# Substitutions in a minibinder against a Stentor cystatin domain

A tyrosine, set beside a proline in a short helix, is the most distinctive residue of this site on the cystatin domain-containing protein of Stentor coeruleus. The site also takes in the N-terminal segment and two strands joined by a loop. The binder is a helical miniprotein of 91 residues.

Target sequence: MKAGGFNAAQAATGEVQNIIEQVRNAVADQIGNVGEYRAHSFQRQVVAGTNYKVKVHIFGDQYIHIKVFVPLPYTQQPPQLSTCETGKTESDPIN

Starting binder sequence: SNEHLNVKVDKKLLYAHLKMADHIDRKEDALILIKAVFDWLYKEAKNSPESRKIIKRKFNEYMRRVEKAKSVKEFRELFKEFVNFLIENVQ

Folding the sequences together gives this model.
């Protein structure tokens, strides 16, 4: 069965902020101090679980793009950081 | 009719899947999620051929109904109906 693509970018929600909080330490391990660490916008894709691409505000005009996999509830597994890309601006499209 | 499933699962985990309906924006999303929940319950029912038969029949029914549906609202409701069937019938 073919997975759908990522949805169009949406403004972040409390749910998305909660998800990225659960990978905060993994992000910090890669880039150091994560500042405000506030989800700005996201795209998601249903798989067996959900893939998220999230634009995250760090400091001032600095953003990162992270990819996070959220397994289905029955697995009882926490969100997993897949990738972290630094050096982004507010206007950089999530790819 | 009573579709009692001889399957031991934590109903809180089943309930948690109901909110996944909010992630369904197209037909394929519903098909994927119904299949994922089916795969889980089918595995849990490995020692009950009778339960596996019931679960498979319901899975096939809901997959056909999603294929025929035309709206996101329907895709979400069908997914929730499938999960609720499991909630109501597991031990």
């Amino acid at each position: 069965m073919k997975a759908g693509g990522f949805n169009a970018a949406q403004a972040a929600t409390g749910e998305v902020q909660n998800i990225i909080e659960q990978v905060r330490n993994a992000v910090a391990d890669q880039i150091g101090n994560v500042g405000e660490y506030r989800a700005h916008s996201f795209q998601r894709q249903v798989v067996a679980g959900t893939n998220y691409k999230v634009k995250v505000h760090i400091f001032g005009d600095q953003y990162i793009h992270i990819k996070v996999f959220v397994p289905l509830p029955y697995t009882q597994q926490p969100p997993q950081l897949s990738t972290c890309e630094t050096g982004k601006t507010e206007s950089d499209p999530i790819n | 009719s009573n579709e009692h499933l001889n399957v031991k699962v934590d109903k809180k985990l089943l309930y948690a899947h109901l909110k996944m309906a909010d992630h369904i924006d197209r037909k394929e999303d519903a098909l994927i999620l119904i299949k994922a929940v089916f795969d889980w319950l089918y595995k849990e029912a490995k020692n009950s051929p009778e339960s596996r038969k019931i679960i498979k029949r319901k899975f096939n029914e809901y997959m056909r109904r999603v294929e025929k549906a035309k709206s996101v609202k329907e895709f979400r409701e069908l997914f929730k109906e499938f999960v609720n069937f499991l909630i109501e019938n597991v031990q």

All structures here are predicted, and each effect is computed from the modelled interface rather than measured. Every trial alters the current lead, the best binder so far, and is compared with it.

## Trial 1: p.Leu33Lys

p.Leu33Lys is predicted to weaken binding greatly. In binder helix 2, Leu33 rests on target Val46. Lysine keeps that contact, reaches target Leu72 and hydrogen-bonds to target Thr50 and the Gly49 backbone. However, binder His23 loses its hydrogen bond to target Arg44 and its packing on Thr50, suggesting that the charged side chain disturbs its neighbour.

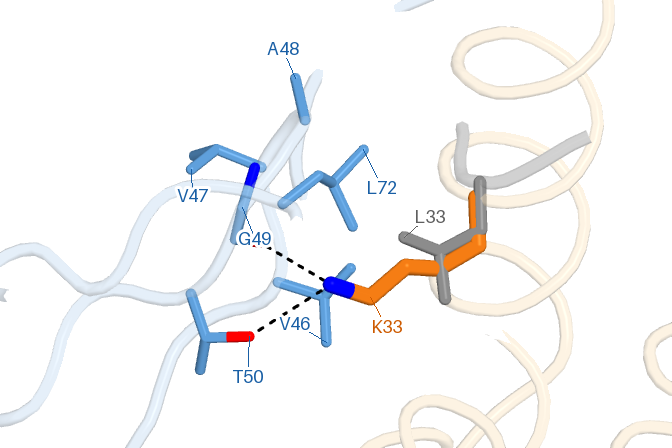
p.Leu33Lys near target Val46, Gly49, Thr50 and Leu72, with the old side chain gray, the new one orange and target residues blue. Each close-up shows one of several predicted models, with close polar atoms joined by dashes; only those that persist from model to model count as bonds in the text.

## Trial 2: p.His17Leu

Predicted binding weakens with p.His17Leu. In binder helix 1, His17 touches target Leu72, Pro73 and Tyr74 and hydrogen-bonds to the Tyr74 backbone. Leucine retains only the packing on Pro73 and Tyr74. A new bond from the binder Ala36 backbone to Tyr74 apparently cannot replace what the polar ring supplies.

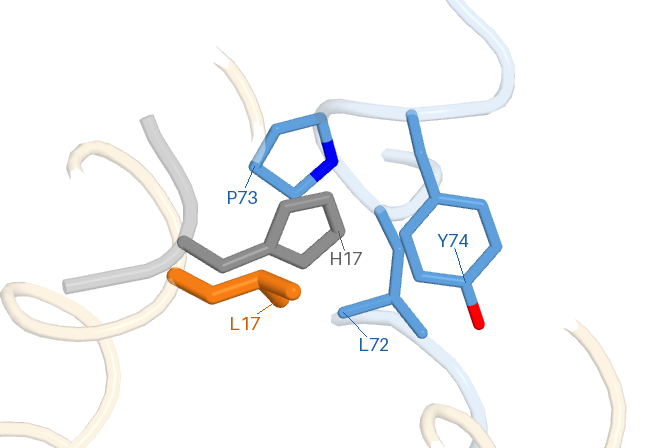
p.His17Leu beside target Leu72, Pro73 and Tyr74.

## Trial 3: p.Asp25Glu/p.Glu28Met

Together, p.Asp25Glu/p.Glu28Met are predicted to strengthen binding, and both are carried forward. Glu28, in binder helix 2, only grazes target Met1 and Lys2, whereas methionine packs against Met1. In the binder loop, positions 25 and 26 both lose hydrogen bonds to target Asn7. Added nonpolar contact may outweigh those losses, although neither substitution is tested alone.

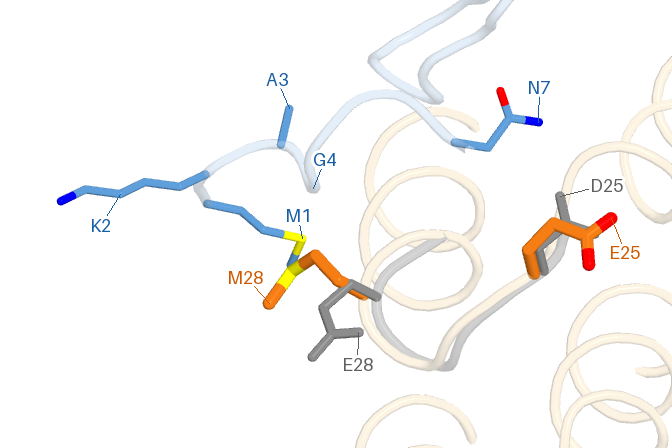
p.Asp25Glu/p.Glu28Met near target Met1, Lys2 and Asn7.

## Trial 4: p.Arg26Leu/p.Trp40Gln

The pair p.Arg26Leu/p.Trp40Gln is predicted to weaken binding severely. In the current lead, loop residue Arg26 hydrogen-bonds to the target Gly5 backbone, and Trp40 in helix 2 lies against target Tyr74. With that donor and that aromatic ring both gone, the binder cannot be placed reliably, so the new contacts are unknown.

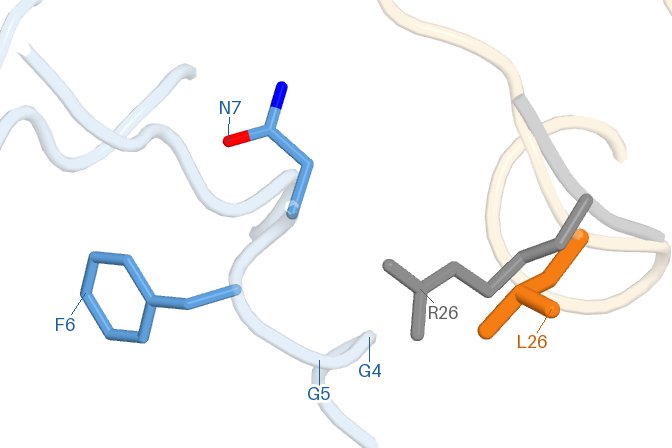
p.Arg26Leu beside target Gly5, Phe6 and Asn7.

## Trial 5: p.Arg26Thr/p.Arg65Lys

With p.Arg26Thr/p.Arg65Lys, binding is predicted to weaken. Threonine, much shorter than arginine, gives up the bond to target Gly5 and finds no stable partner. Binder position 65, in helix 3, has no lasting target contact before or after, making the loop change the likelier cause.

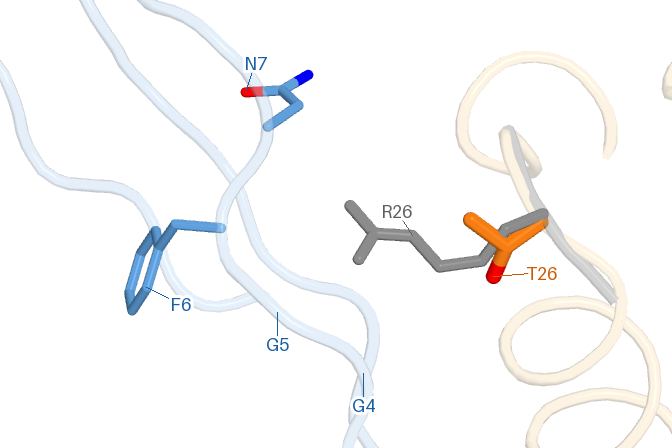
p.Arg26Thr near target Gly5 and Asn7.

## Trial 6: p.His17Phe/p.Trp40Val

A large drop in predicted binding follows p.His17Phe/p.Trp40Val. Both original residues contact target Tyr74. Phenylalanine lacks histidine's hydrogen-bonding nitrogens, and valine offers far less surface than tryptophan. Either could matter, but the modelled complex is too uncertain to reveal new contacts.

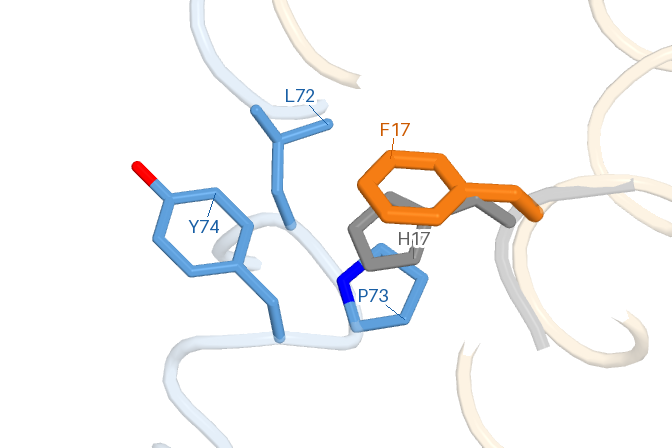
p.His17Phe beside target Leu72, Pro73 and Tyr74.

## Trial 7: p.Trp40Leu

p.Trp40Leu is predicted to weaken binding sharply. Leucine still meets target Tyr74 and adds target Leu72, while binder Val9 and Glu44 also engage Tyr74, the latter with a hydrogen bond. These gains do not explain the result; tryptophan's broad ring may simply fit the tyrosine better.

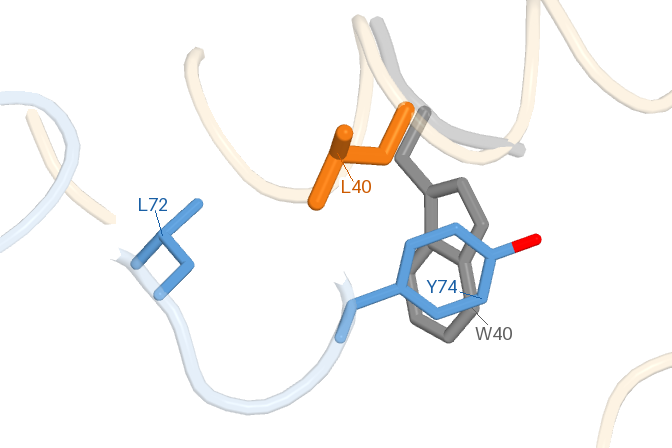
p.Trp40Leu against target Leu72 and Tyr74.

## Trial 8: p.Asp22Glu/p.Lys35Phe

Binding is predicted to weaken markedly with p.Asp22Glu/p.Lys35Phe. Position 22, in binder helix 1, only brushes target Arg44 as either acid. In helix 2, phenylalanine turns a glancing contact with target Met1 into packing, and binder Met20 gains target Pro73. Binder His17, however, loses its bond to the target Tyr74 backbone, a possible cost that cannot be assigned to either substitution.

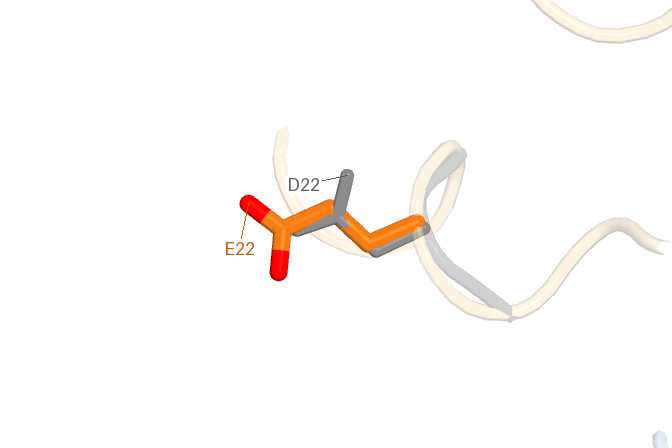
p.Asp22Glu, with no target residue near enough to be drawn.

## Trial 9: p.Trp40Val

On its own, p.Trp40Val is predicted to weaken binding. Valine still touches target Tyr74. Binder Met20 gains target Gly49 and Pro73, and binder Arg26 bonds to target Asn7, but binder His23 stops packing on target Thr50. Both aliphatic replacements thus fall short of tryptophan, though the smaller costs less. The milder loss than in trial 6 suggests that Phe17 contributed there.

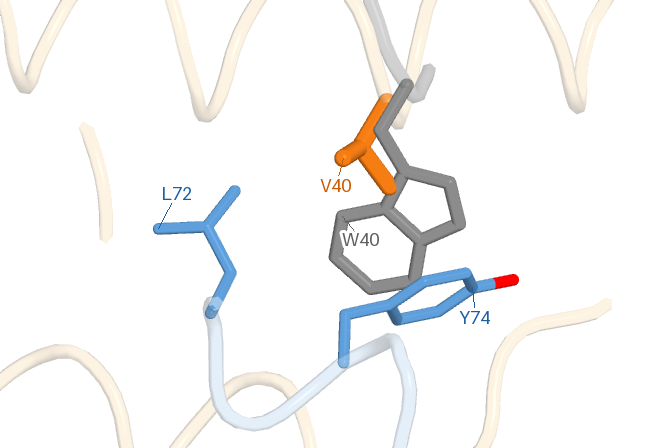
p.Trp40Val near target Leu72 and Tyr74.

## Trial 10: p.Asp29Tyr/p.Leu31Val

The helix 2 substitutions p.Asp29Tyr/p.Leu31Val are predicted to weaken binding substantially. Tyrosine keeps aspartate's contact with target Val46, adding target Gln45 and a bond to the Gly5 backbone, while the shorter valine loses target Met1. Binder His17 loses target Leu72 and its Tyr74 bond, and binder His23 its bond to target Thr50, which suggests a shift in how helix 1 sits.

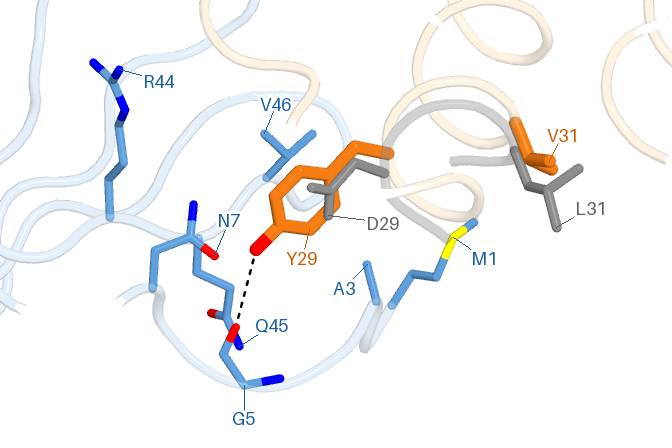
p.Asp29Tyr/p.Leu31Val near target Met1, Gly5, Gln45 and Val46.

## Trial 11: p.Asp22Arg/p.Asp29Asn

Predicted binding is much weaker with p.Asp22Arg/p.Asp29Asn. Arginine replaces a marginal contact with target Arg44 by a salt bridge to target Glu15, and asparagine stays on target Val46. Yet binder His23 lets go of target Thr50, and binder Ile32 of Val46. Removing two negative charges and adding a positive one near Arg44 may also be unfavorable.

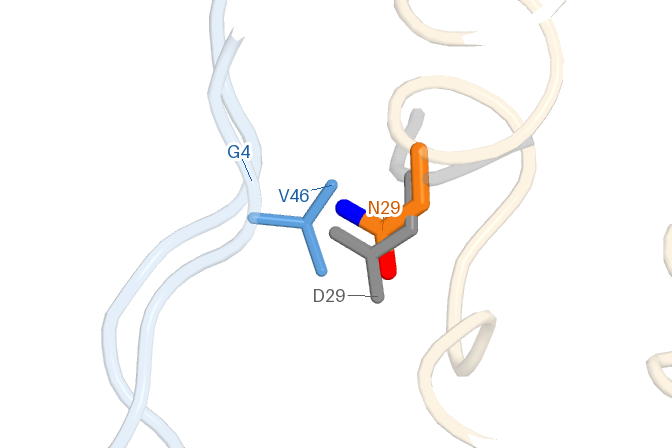
p.Asp29Asn near target Gly4 and Val46.

## Trial 12: p.Ile32Val/p.Leu33Phe

p.Ile32Val/p.Leu33Phe is predicted to weaken binding considerably. Binder Ile32 spans target Met1, Ala3, Val46 and Val47; valine misses Ala3. Phenylalanine extends from Val46 to target Gly49 and Leu72. As with Lys33, binder His23 loses its Arg44 bond and Thr50 packing, hinting at crowding. New links from His23 to target Glu15 and from binder Glu25 to target Arg44 do not compensate.

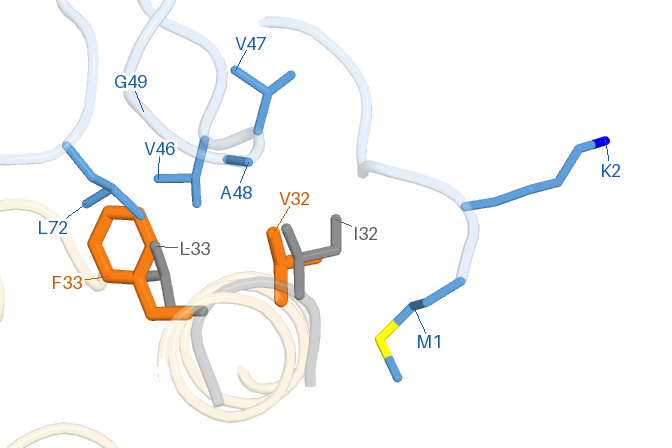
p.Ile32Val/p.Leu33Phe near target Met1, Val46, Val47, Gly49 and Leu72.

## Trial 13: p.His17Asp/p.His23Leu

Replacing both helix 1 histidines, p.His17Asp/p.His23Leu, is predicted to weaken binding greatly. Asp17 retains only a faint contact with target Pro73. Leu23 packs on target Arg44, but loses target Thr50 and cannot make histidine's hydrogen bonds to either. Both rings probably serve by combining packing with polar contacts, though their shares are not separated here.

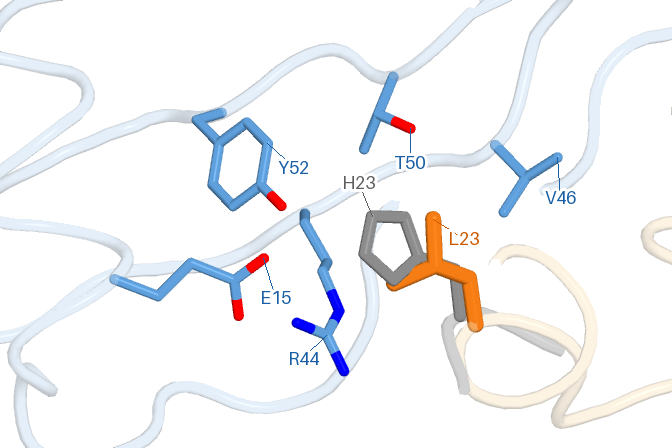
p.His23Leu near target Arg44, Thr50 and Tyr52.

## Trial 14: p.Leu13Trp

Weaker binding is predicted for p.Leu13Trp. In binder helix 1, tryptophan keeps leucine's contacts with target Tyr74 and Gln76 and adds target Pro73. One turn away, binder His17 loses target Leu72 and its Tyr74 backbone bond, so the bulky ring may displace it.

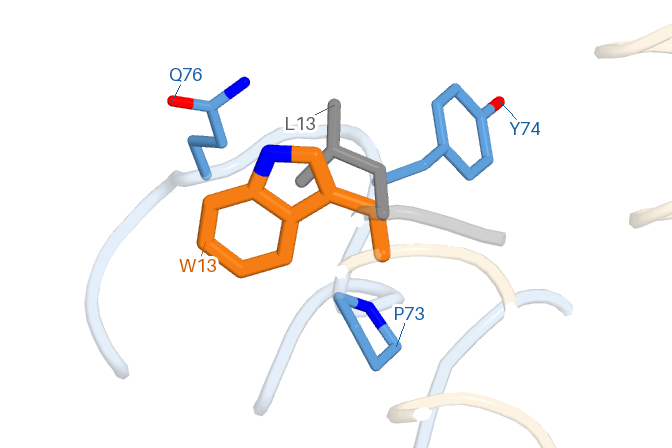
p.Leu13Trp beside target Pro73, Tyr74 and Gln76.

## Trial 15: p.Met20Gln

p.Met20Gln is predicted to strengthen binding and joins the current lead. In binder helix 1, glutamine packs on target Leu72 as methionine does. Binder His23 gains a hydrogen bond to target Tyr52, and binder Arg26 one to target Asn7. The benefit appears indirect, with a polar side chain of similar length perhaps letting the binder settle better.

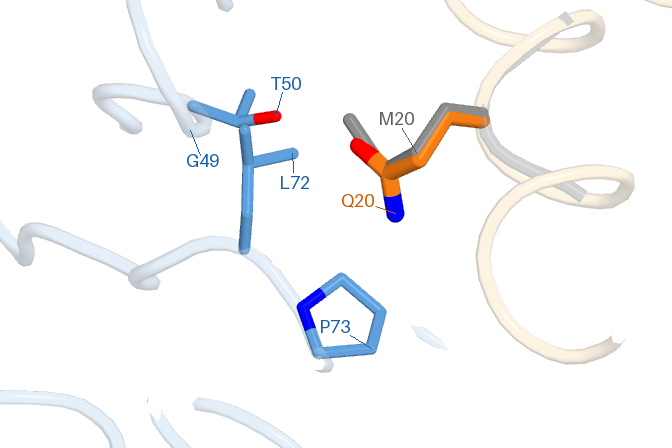
p.Met20Gln near target Gly49, Thr50, Leu72 and Pro73.

## Trial 16: p.Leu33Met/p.Ala36Pro

For p.Leu33Met/p.Ala36Pro, binding is predicted to weaken steeply. Methionine stays on target Val46, while proline trades alanine's contact with target Ala48 for target Leu72. Binder Gln20 loses Leu72 and binder His23 its packing on target Thr50, despite new bonds to target Glu15 and Asn7. Proline may distort helix 2, though methionine could also contribute.

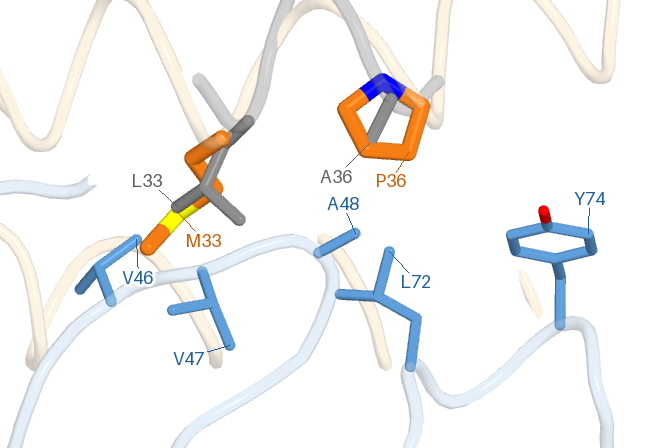
p.Leu33Met/p.Ala36Pro near target Val46, Ala48 and Leu72.

## Trial 17: p.Gln20Tyr/p.Ile32Val

The combination p.Gln20Tyr/p.Ile32Val is predicted to weaken binding. Tyrosine adds target Pro73 to the Leu72 contact, valine again misses target Ala3, and binder Met63 reaches target Met1. Binder His17 loses its bond to target Tyr74, and binder His23 its packing on target Thr50 and bond to Tyr52. The larger ring may unsettle both histidines, but its effect is not isolated.

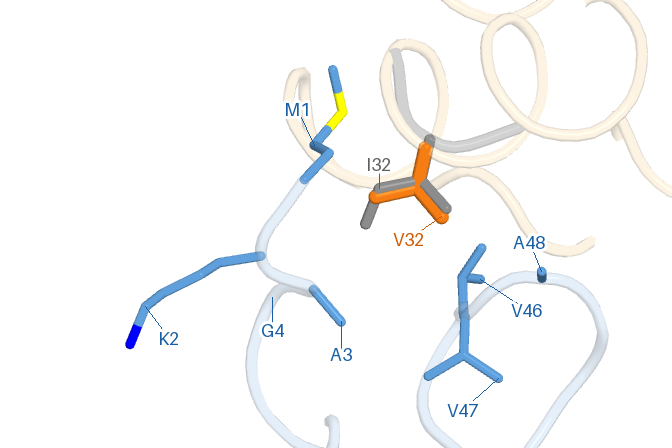
p.Ile32Val near target Met1, Ala3, Val46 and Val47.

## The final design

The best design carries p.Met20Gln/p.Asp25Glu/p.Glu28Met. It is predicted to bind more strongly than the starting binder, with a confidently modelled interface.

Final binder sequence: SNEHLNVKVDKKLLYAHLKQADHIERKMDALILIKAVFDWLYKEAKNSPESRKIIKRKFNEYMRRVEKAKSVKEFRELFKEFVNFLIENVQ

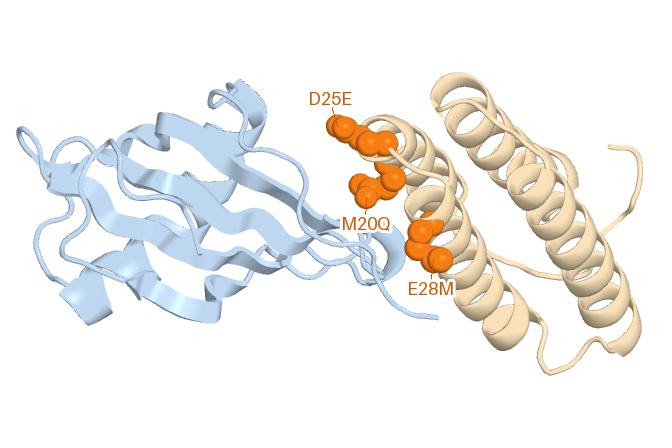
The final complex, with the target pale blue, the binder pale orange and side chains differing from the start as orange spheres.

## What this target wants from a binder

Around target Leu72, Pro73 and Tyr74, the predictions favor leucine at binder position 13, a hydrogen-bonding histidine at 17, glutamine at 20 and tryptophan's broad ring at 40. On the strands, they favor binder His23, which bonds to target Arg44, Thr50 and Tyr52. The long donor side chain of binder Arg26 suits target Gly5 and Asn7.

Target Met1, Ala3 and Val46 to Ala48 are best covered by the nonpolar binder residues Met28, Leu31, Ile32, Leu33 and Ala36, with Asp29 alongside, although most of these are tested only in pairs.

The predictions disfavor lysine at binder position 33, aliphatic residues at 40 and tryptophan at 13, and, less certainly, aromatic rings at 20, 29, 33 or 35 and proline at 36. Above all, they argue against extra contacts that come at the expense of binder His17 or His23.